The target is a DUF488 domain-containing protein from Natrialbaceae.

Target sequence: MASGHLADTYVAALQHDLEELDPDTTLVGVVRNPTGWFHAAVDENVPELGPPEPLLESTKSAEEALKMRGFCGEGAHNAAWEEVGFETAYRAHLEESASAQDALETLEERLEAGESIALVCFENTAKKRCHRTILREYLEDG

Starting minibinder sequence: NAFLEFFEAMKEMIEDPRLKEMFMKFEKIFMSYEDDVENGRANEGDYEDAFEAFFELFREFMKYFLRKLRESRLKQ

Predicted starting complex, target first:
């Protein structure tokens, strides 16, 4: 059985992706707190696969402190990510949350059934660390 | 509303169904952004990146659209 294709992108690249992605690709947002326009841009959003709220709050606080010390926006974001241990905390969320596990299983089943899926969040991973890369690793390994 | 007038005018000029479908999707996104702003929901996402992402999306869409419009006129 042929599995569907798994891709990932950020929402600001959507215009380019609509020209390049398989037209049947489902856009699945993976953000905790989507805006209305973000929700309009994707086909569905699964907040359980977004970072937990306390992790978002601590990362934002660290980022702001770094900006006050003179870091640029990209540097502040990436340094805050490392400072709060974002990767470890997000992996723990994926492994410990029943609703996140249910969402992962559902996406894996959809891919195995032949559905092509693109994971969508806000961050351009060429510039900023994003939970999307960790999530993709889990879906590819499962 | 300049975006709405722009989209309505351009949809009548577009013959390619795929391009028209793309413009309709982007019109919906832009209208949802205006609704977020009008109703004070622009901050509910609570991501500075969300505002930057919207403006980057808008900028890239406008570049794409103007290129397609120019290509259509050169074909005539």

All structures and binding outcomes here are computer predictions, not measurements.

## Design 1: Asp36Glu

What does Asp36Glu do in the binder's second helix?

Result: The rank is essentially unchanged, and the edit is not kept. Like Asp, Glu packs against target Gly36 and hydrogen-bonds to the backbone of Gly36 and Trp37.

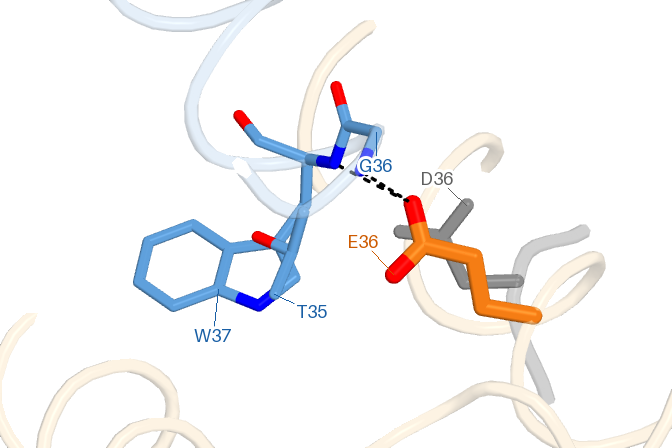
Asp36Glu beside target Thr35, Gly36 and Trp37, with the old side chain gray, the new one orange and target residues blue. Dashes in these pictures mark polar contacts in a single prediction; the text goes by what most predictions agree on, which may be fewer bonds.

## Design 2: Lys25Ala

How does Lys25Ala, in the same helix, compare?

Result: It ranks about the same and is set aside. Ala gives up Lys's packing on target Leu18 and its hydrogen bond to the Ala41 backbone, so these contacts seem dispensable here.

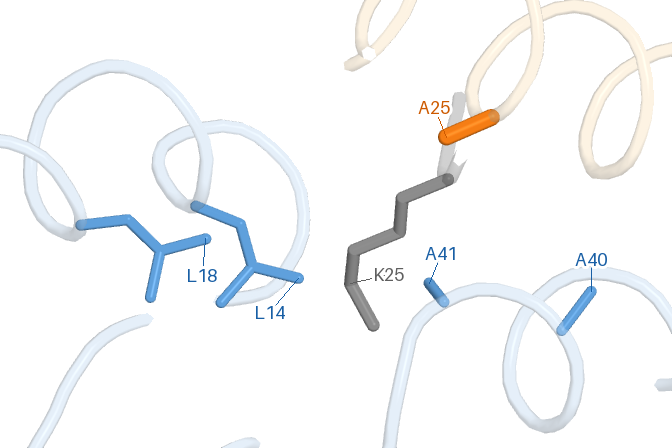
Lys25Ala with target Leu18, Ala40 and Ala41.

## Design 3: Lys68Leu

What follows from Lys68Leu in the binder's third helix?

Result: The edit is predicted to destabilize the complex severely. Lys only grazes target Glu19, yet with Leu the binder has no reliable placement. A positive charge near that acid may matter more than the slight contact suggests.

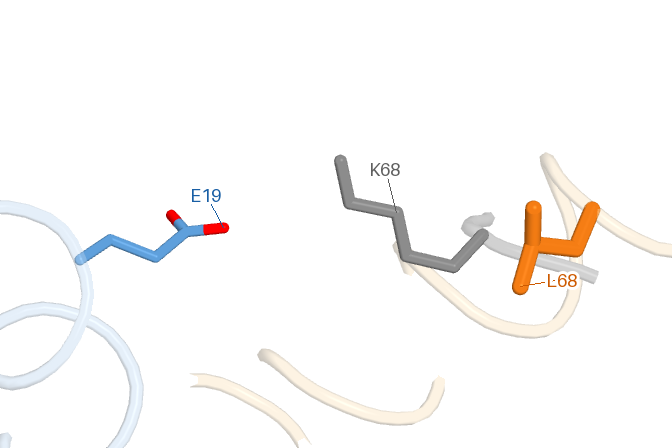
Lys68Leu near target Glu19, overlaid on the earlier pose.

## Design 4: Asp36Gln

How does the binder fare with Asp36Gln?

Result: It ranks worse. Asp bonds to the backbone of target Gly36 and Trp37, whereas the Gln variant's position is uncertain. Since the similarly sized Glu is tolerated, the lost charge is the likelier cause.

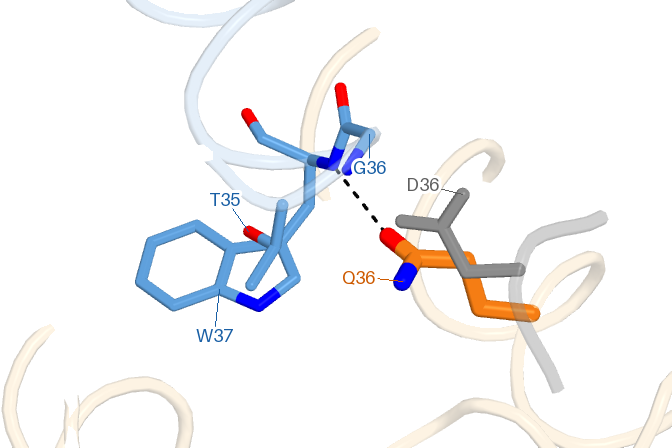
Asp36Gln with target Thr35, Gly36 and Trp37.

## Design 5: Ile29Leu and Ala53Arg

What happens when Ile29Leu in the second helix joins Ala53Arg in the third?

Result: The pair ranks far worse, with no dependable binding arrangement. Both original residues rest on target Trp37, and Ile also meets Ala40 and Ala41. Altered branching or a bulky Arg could spoil that fit, but the effects cannot be separated.

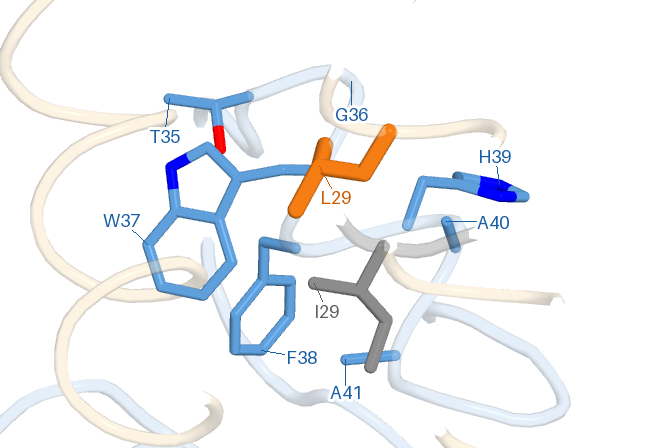
Ile29Leu overlaid on the earlier pose, near target Trp37, Ala40 and Ala41.

## Design 6: Ala53Asn

What is the effect of Ala53Asn?

Result: It is predicted to stabilize the complex, giving a new best design so far. Ala packs on target Trp37 alone, while Asn also reaches Phe122, a contact that binder Ala50 gives up. A modestly larger side chain seems to fit between the two rings.

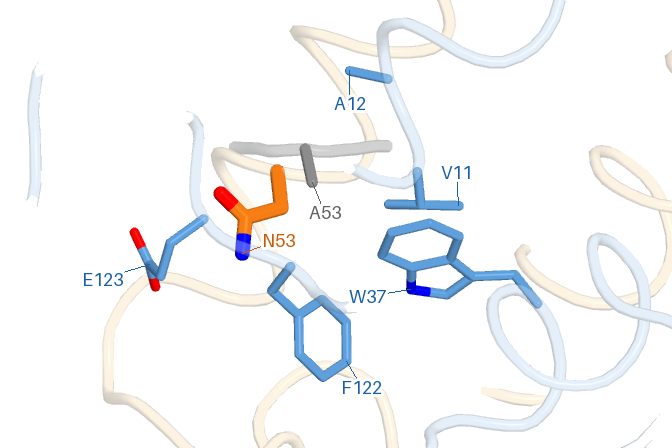
Ala53Asn with target Trp37 and Phe122.

## Design 7: Ala50Gly

With Asn53 in place, what does Ala50Gly do in the third helix?

Result: This design ranks better and is carried forward. Ala brushes target Thr35 and Trp37, and Gly only Trp37. Binder Tyr47 gains packing on target Thr59, while binder Glu48 and Asp49 no longer sit close to target Glu64 and Glu123. Removing the methyl group may let the neighboring loop settle with less repulsion.

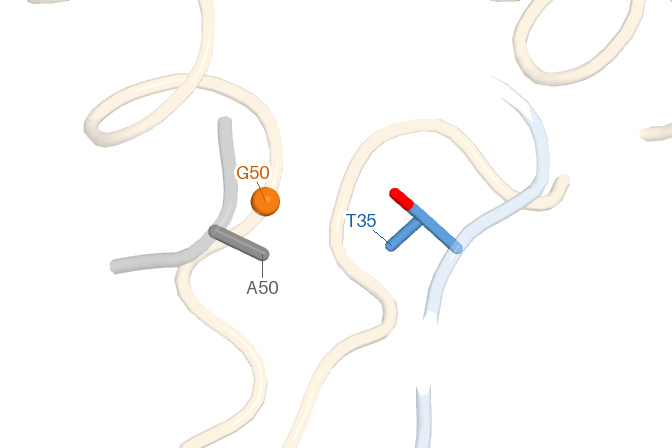
Ala50Gly beside target Thr35.

## Design 8: Glu60Phe

How does Glu60Phe, farther along the third helix, affect the ranking?

Result: It makes no appreciable difference and is not adopted. Glu packs on target Ala12, and Phe adds Ala13 and His16, but the wider contact brings no predicted benefit.

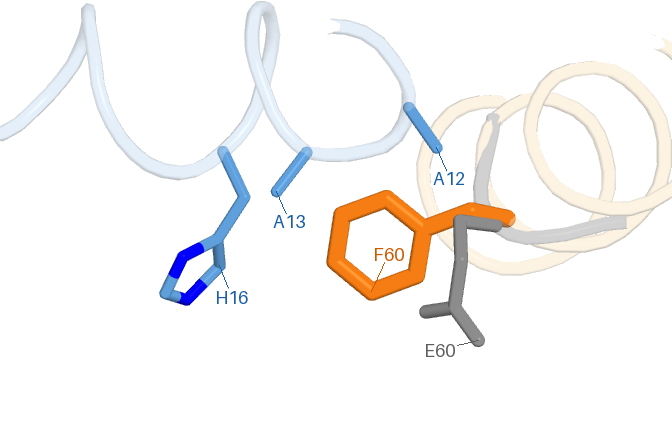
Glu60Phe with target Ala12, Ala13 and His16.

## Design 9: Asp36Glu

What does Asp36Glu do now that the binder carries Asn53 and Gly50?

Result: Here it is predicted to destabilize the complex. Glu keeps Asp's hydrogen bonds to the backbone of target Gly36 and Trp37 and adds packing on Gly36, so the contacts do not explain the decline.

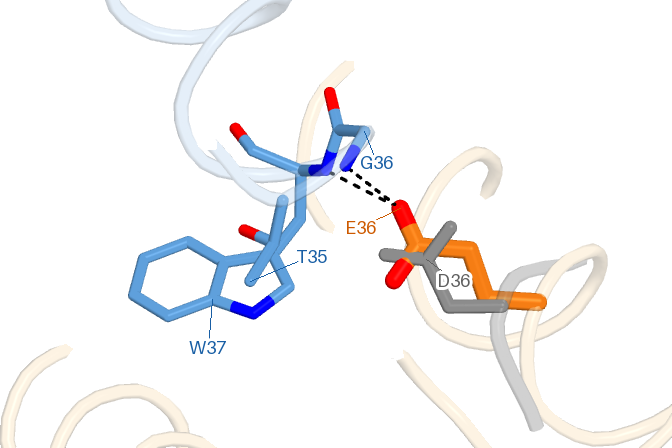
Asp36Glu near target Thr35, Gly36 and Trp37.

## Design 10: Asp46Lys and Tyr47Ser

What comes of Asp46Lys with Tyr47Ser, in the loop between the second and third helices?

Result: The design ranks much worse, and the binder shifts position. Asp packs on target Val31, Arg32 and Leu56 and bonds to the backbone of Arg32 and Asn33, while Tyr lies against Leu56, Thr59 and His77. Lys merely skims target Lys60, and Ser makes no lasting contact. The loop appears to be an anchor, though either edit could be responsible.

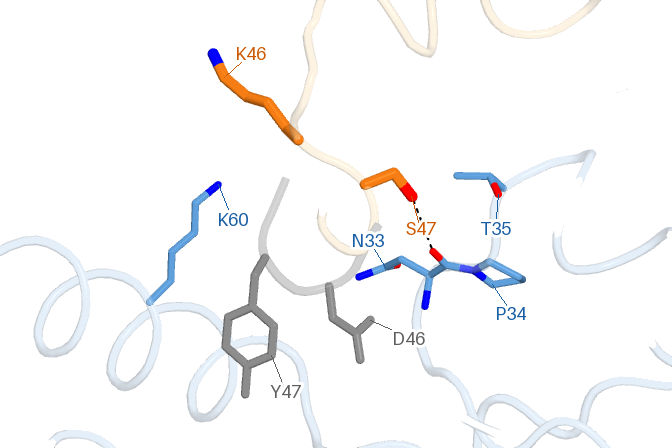
Asp46Lys and Tyr47Ser near target Asn33, Pro34, Thr35 and Lys60, with the old binder overlaid on the new pose.

## Design 11: Leu57Met

How does Leu57Met fare in the third helix?

Result: Met ranks worse. Leu touches target Val11, Ala12 and Trp37, and Met loses Val11. A branched side chain probably fills this hydrophobic patch more fully.

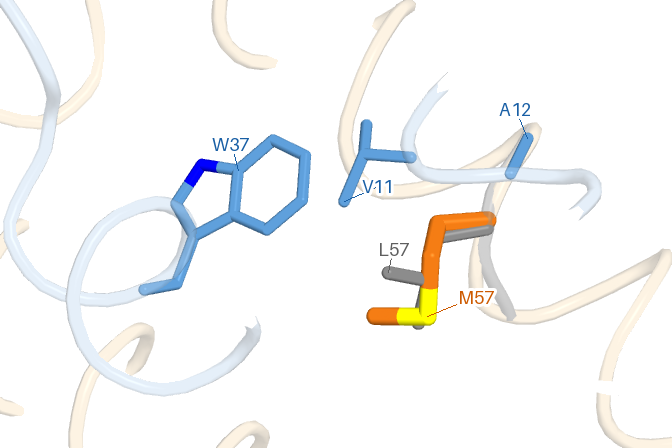
Leu57Met with target Val11, Ala12 and Trp37.

## Design 12: Met22Ser and Ser32Thr

What do Met22Ser and Ser32Thr do together in the second helix?

Result: They rank level with the best design so far, and the pair is not kept. Ser22 hydrogen-bonds to target Gln15, where Met packed. Thr32 extends its position's packing from target Trp37 to Gly36 and Ala40. The edits may be neutral or may offset each other.

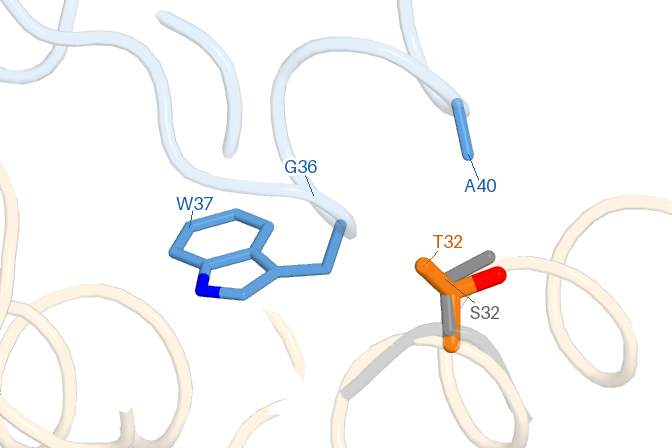
Ser32Thr with target Gly36, Trp37 and Ala40.

## Design 13: Met22Ser and Asp36Glu

What if Met22Ser is paired with Asp36Glu?

Result: The combination is predicted to stabilize the complex, and both edits are kept. Ser again trades packing for a hydrogen bond to target Gln15. Glu retains the backbone bonds to target Gly36 and Trp37 and adds packing on Thr35 and Gly36. Binder Lys25 and Ser32 gain bonds to the backbone of target Ala41 and Gly36, respectively, suggesting a better-seated helix. Asp36Glu alone ranks worse on this background and Met22Ser is untested alone, so the credit goes to the pair.

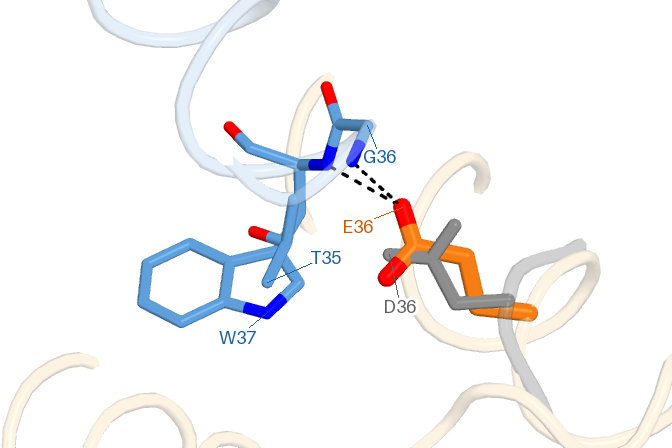
Asp36Glu alongside target Thr35, Gly36 and Trp37.

## Design 14: Asp49Ile

What does Asp49Ile do at the start of the third helix?

Result: A large destabilization of the complex is predicted. Neither residue touches the target consistently, so contacts offer no explanation. Asp often supports the first turn of a helix, a role Ile may be unable to fill.

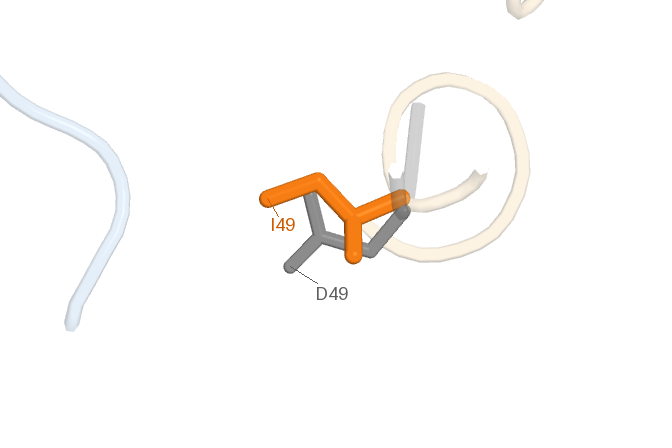
Asp49Ile, with no target residue close enough to draw.

## Design 15: Glu60Phe

How does Glu60Phe fare once Ser22 and Glu36 are present?

Result: This time it ranks worse. Glu now hydrogen-bonds to target His16 as well as packing on Ala12. Phe packs on Ala12, Ala13 and His16 but loses the hydrogen bonding, which may explain why the previously neutral edit has a cost.

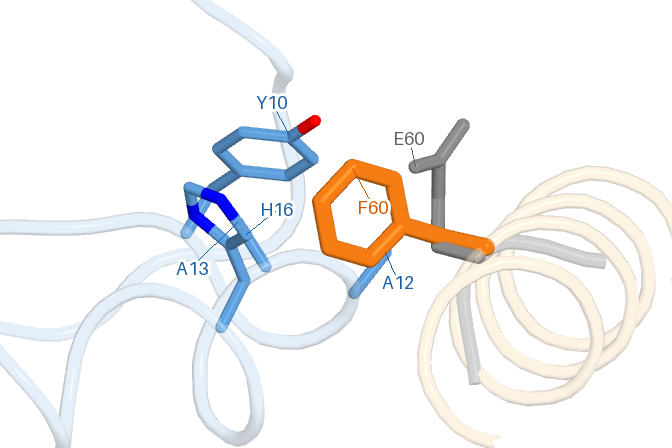
Glu60Phe with target Tyr10, Ala12, Ala13 and His16.

## Design 16: Asp49Ile and Glu60Phe

What happens when Asp49Ile and Glu60Phe are combined?

Result: Together they rank far worse. No trustworthy pose emerges, so the new contacts cannot be read. The binder loses Glu60's link to target His16 along with the noncontacting Asp49, whose replacement alone already causes a large drop.

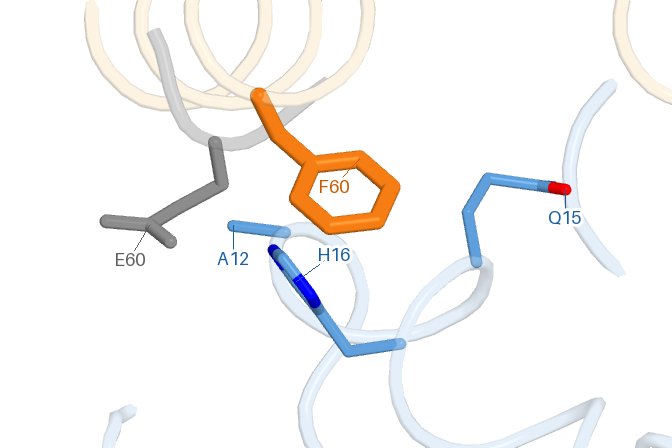
Glu60Phe overlaid on the earlier pose, near target Ala12, Gln15 and His16.

## Design 17: Tyr33Phe and Ala42Leu

What is the effect of Tyr33Phe in the second helix with Ala42Leu in the following loop?

Result: The pair is predicted to destabilize the complex. Phe packs on target Trp37 as Tyr does, and neither residue at position 42 makes steady contact. Binder Glu36 loses its packing on target Thr35, but whether the missing hydroxyl or the bulkier loop lowers the rank is unclear.

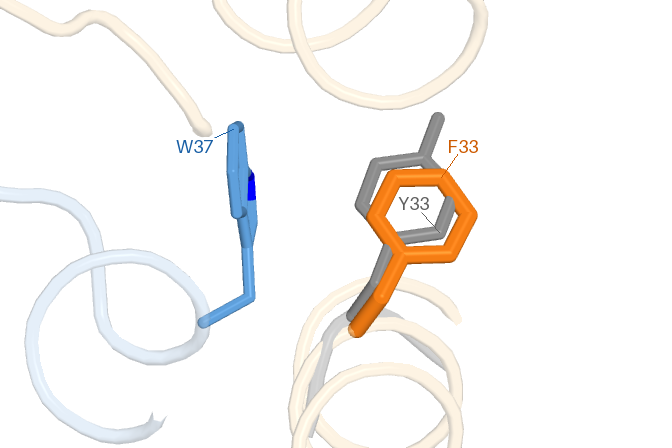
Tyr33Phe beside target Trp37.

## What the target favors

Design 13 is the best overall. It carries Met22Ser, Asp36Glu, Ala50Gly and Ala53Asn, and ranks far better than the start.

Final sequence: NAFLEFFEAMKEMIEDPRLKESFMKFEKIFMSYEDEVENGRANEGDYEDGFENFFELFREFMKYFLRKLRESRLKQ

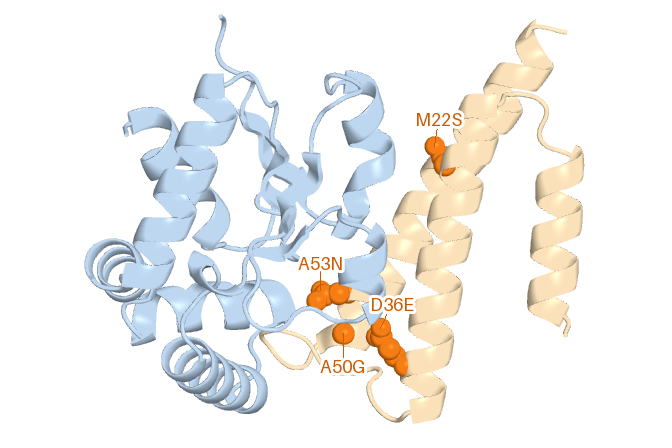
The final complex, with the target pale blue, the binder pale orange and side chains that differ from the start as orange spheres.

The predictions favor a binder that surrounds target Trp37 with hydrophobic and aromatic side chains, here Ile29, Tyr33, Phe54 and the branched Leu57. Nearby, they prefer a compact Asn53 reaching target Phe122, and Gly at binder position 50. Binder position 36 suits an acid that bonds to the backbone of target Gly36 and Trp37, with Glu coming out ahead only alongside Ser22, which bonds to target Gln15.

Polar contacts complete the modelled interface. Binder Asp46 bonds to the backbone of target Arg32 and Asn33, while Tyr47 packs on Leu56, Thr59 and His77. Binder Glu60 hydrogen-bonds to target His16, and Tyr64 and Lys68 engage target Glu19 through a hydrogen bond and a salt bridge.

The predictions disfavor hydrophobic replacements for binder Asp49, Lys68 and, in the final setting, Glu60. They also argue against Gln36, Met57 and the pairs Leu29 with Arg53, Lys46 with Ser47, and Phe33 with Leu42. Extra contact alone does not ensure a better rank, so an edit is best judged again whenever the rest of the binder changes.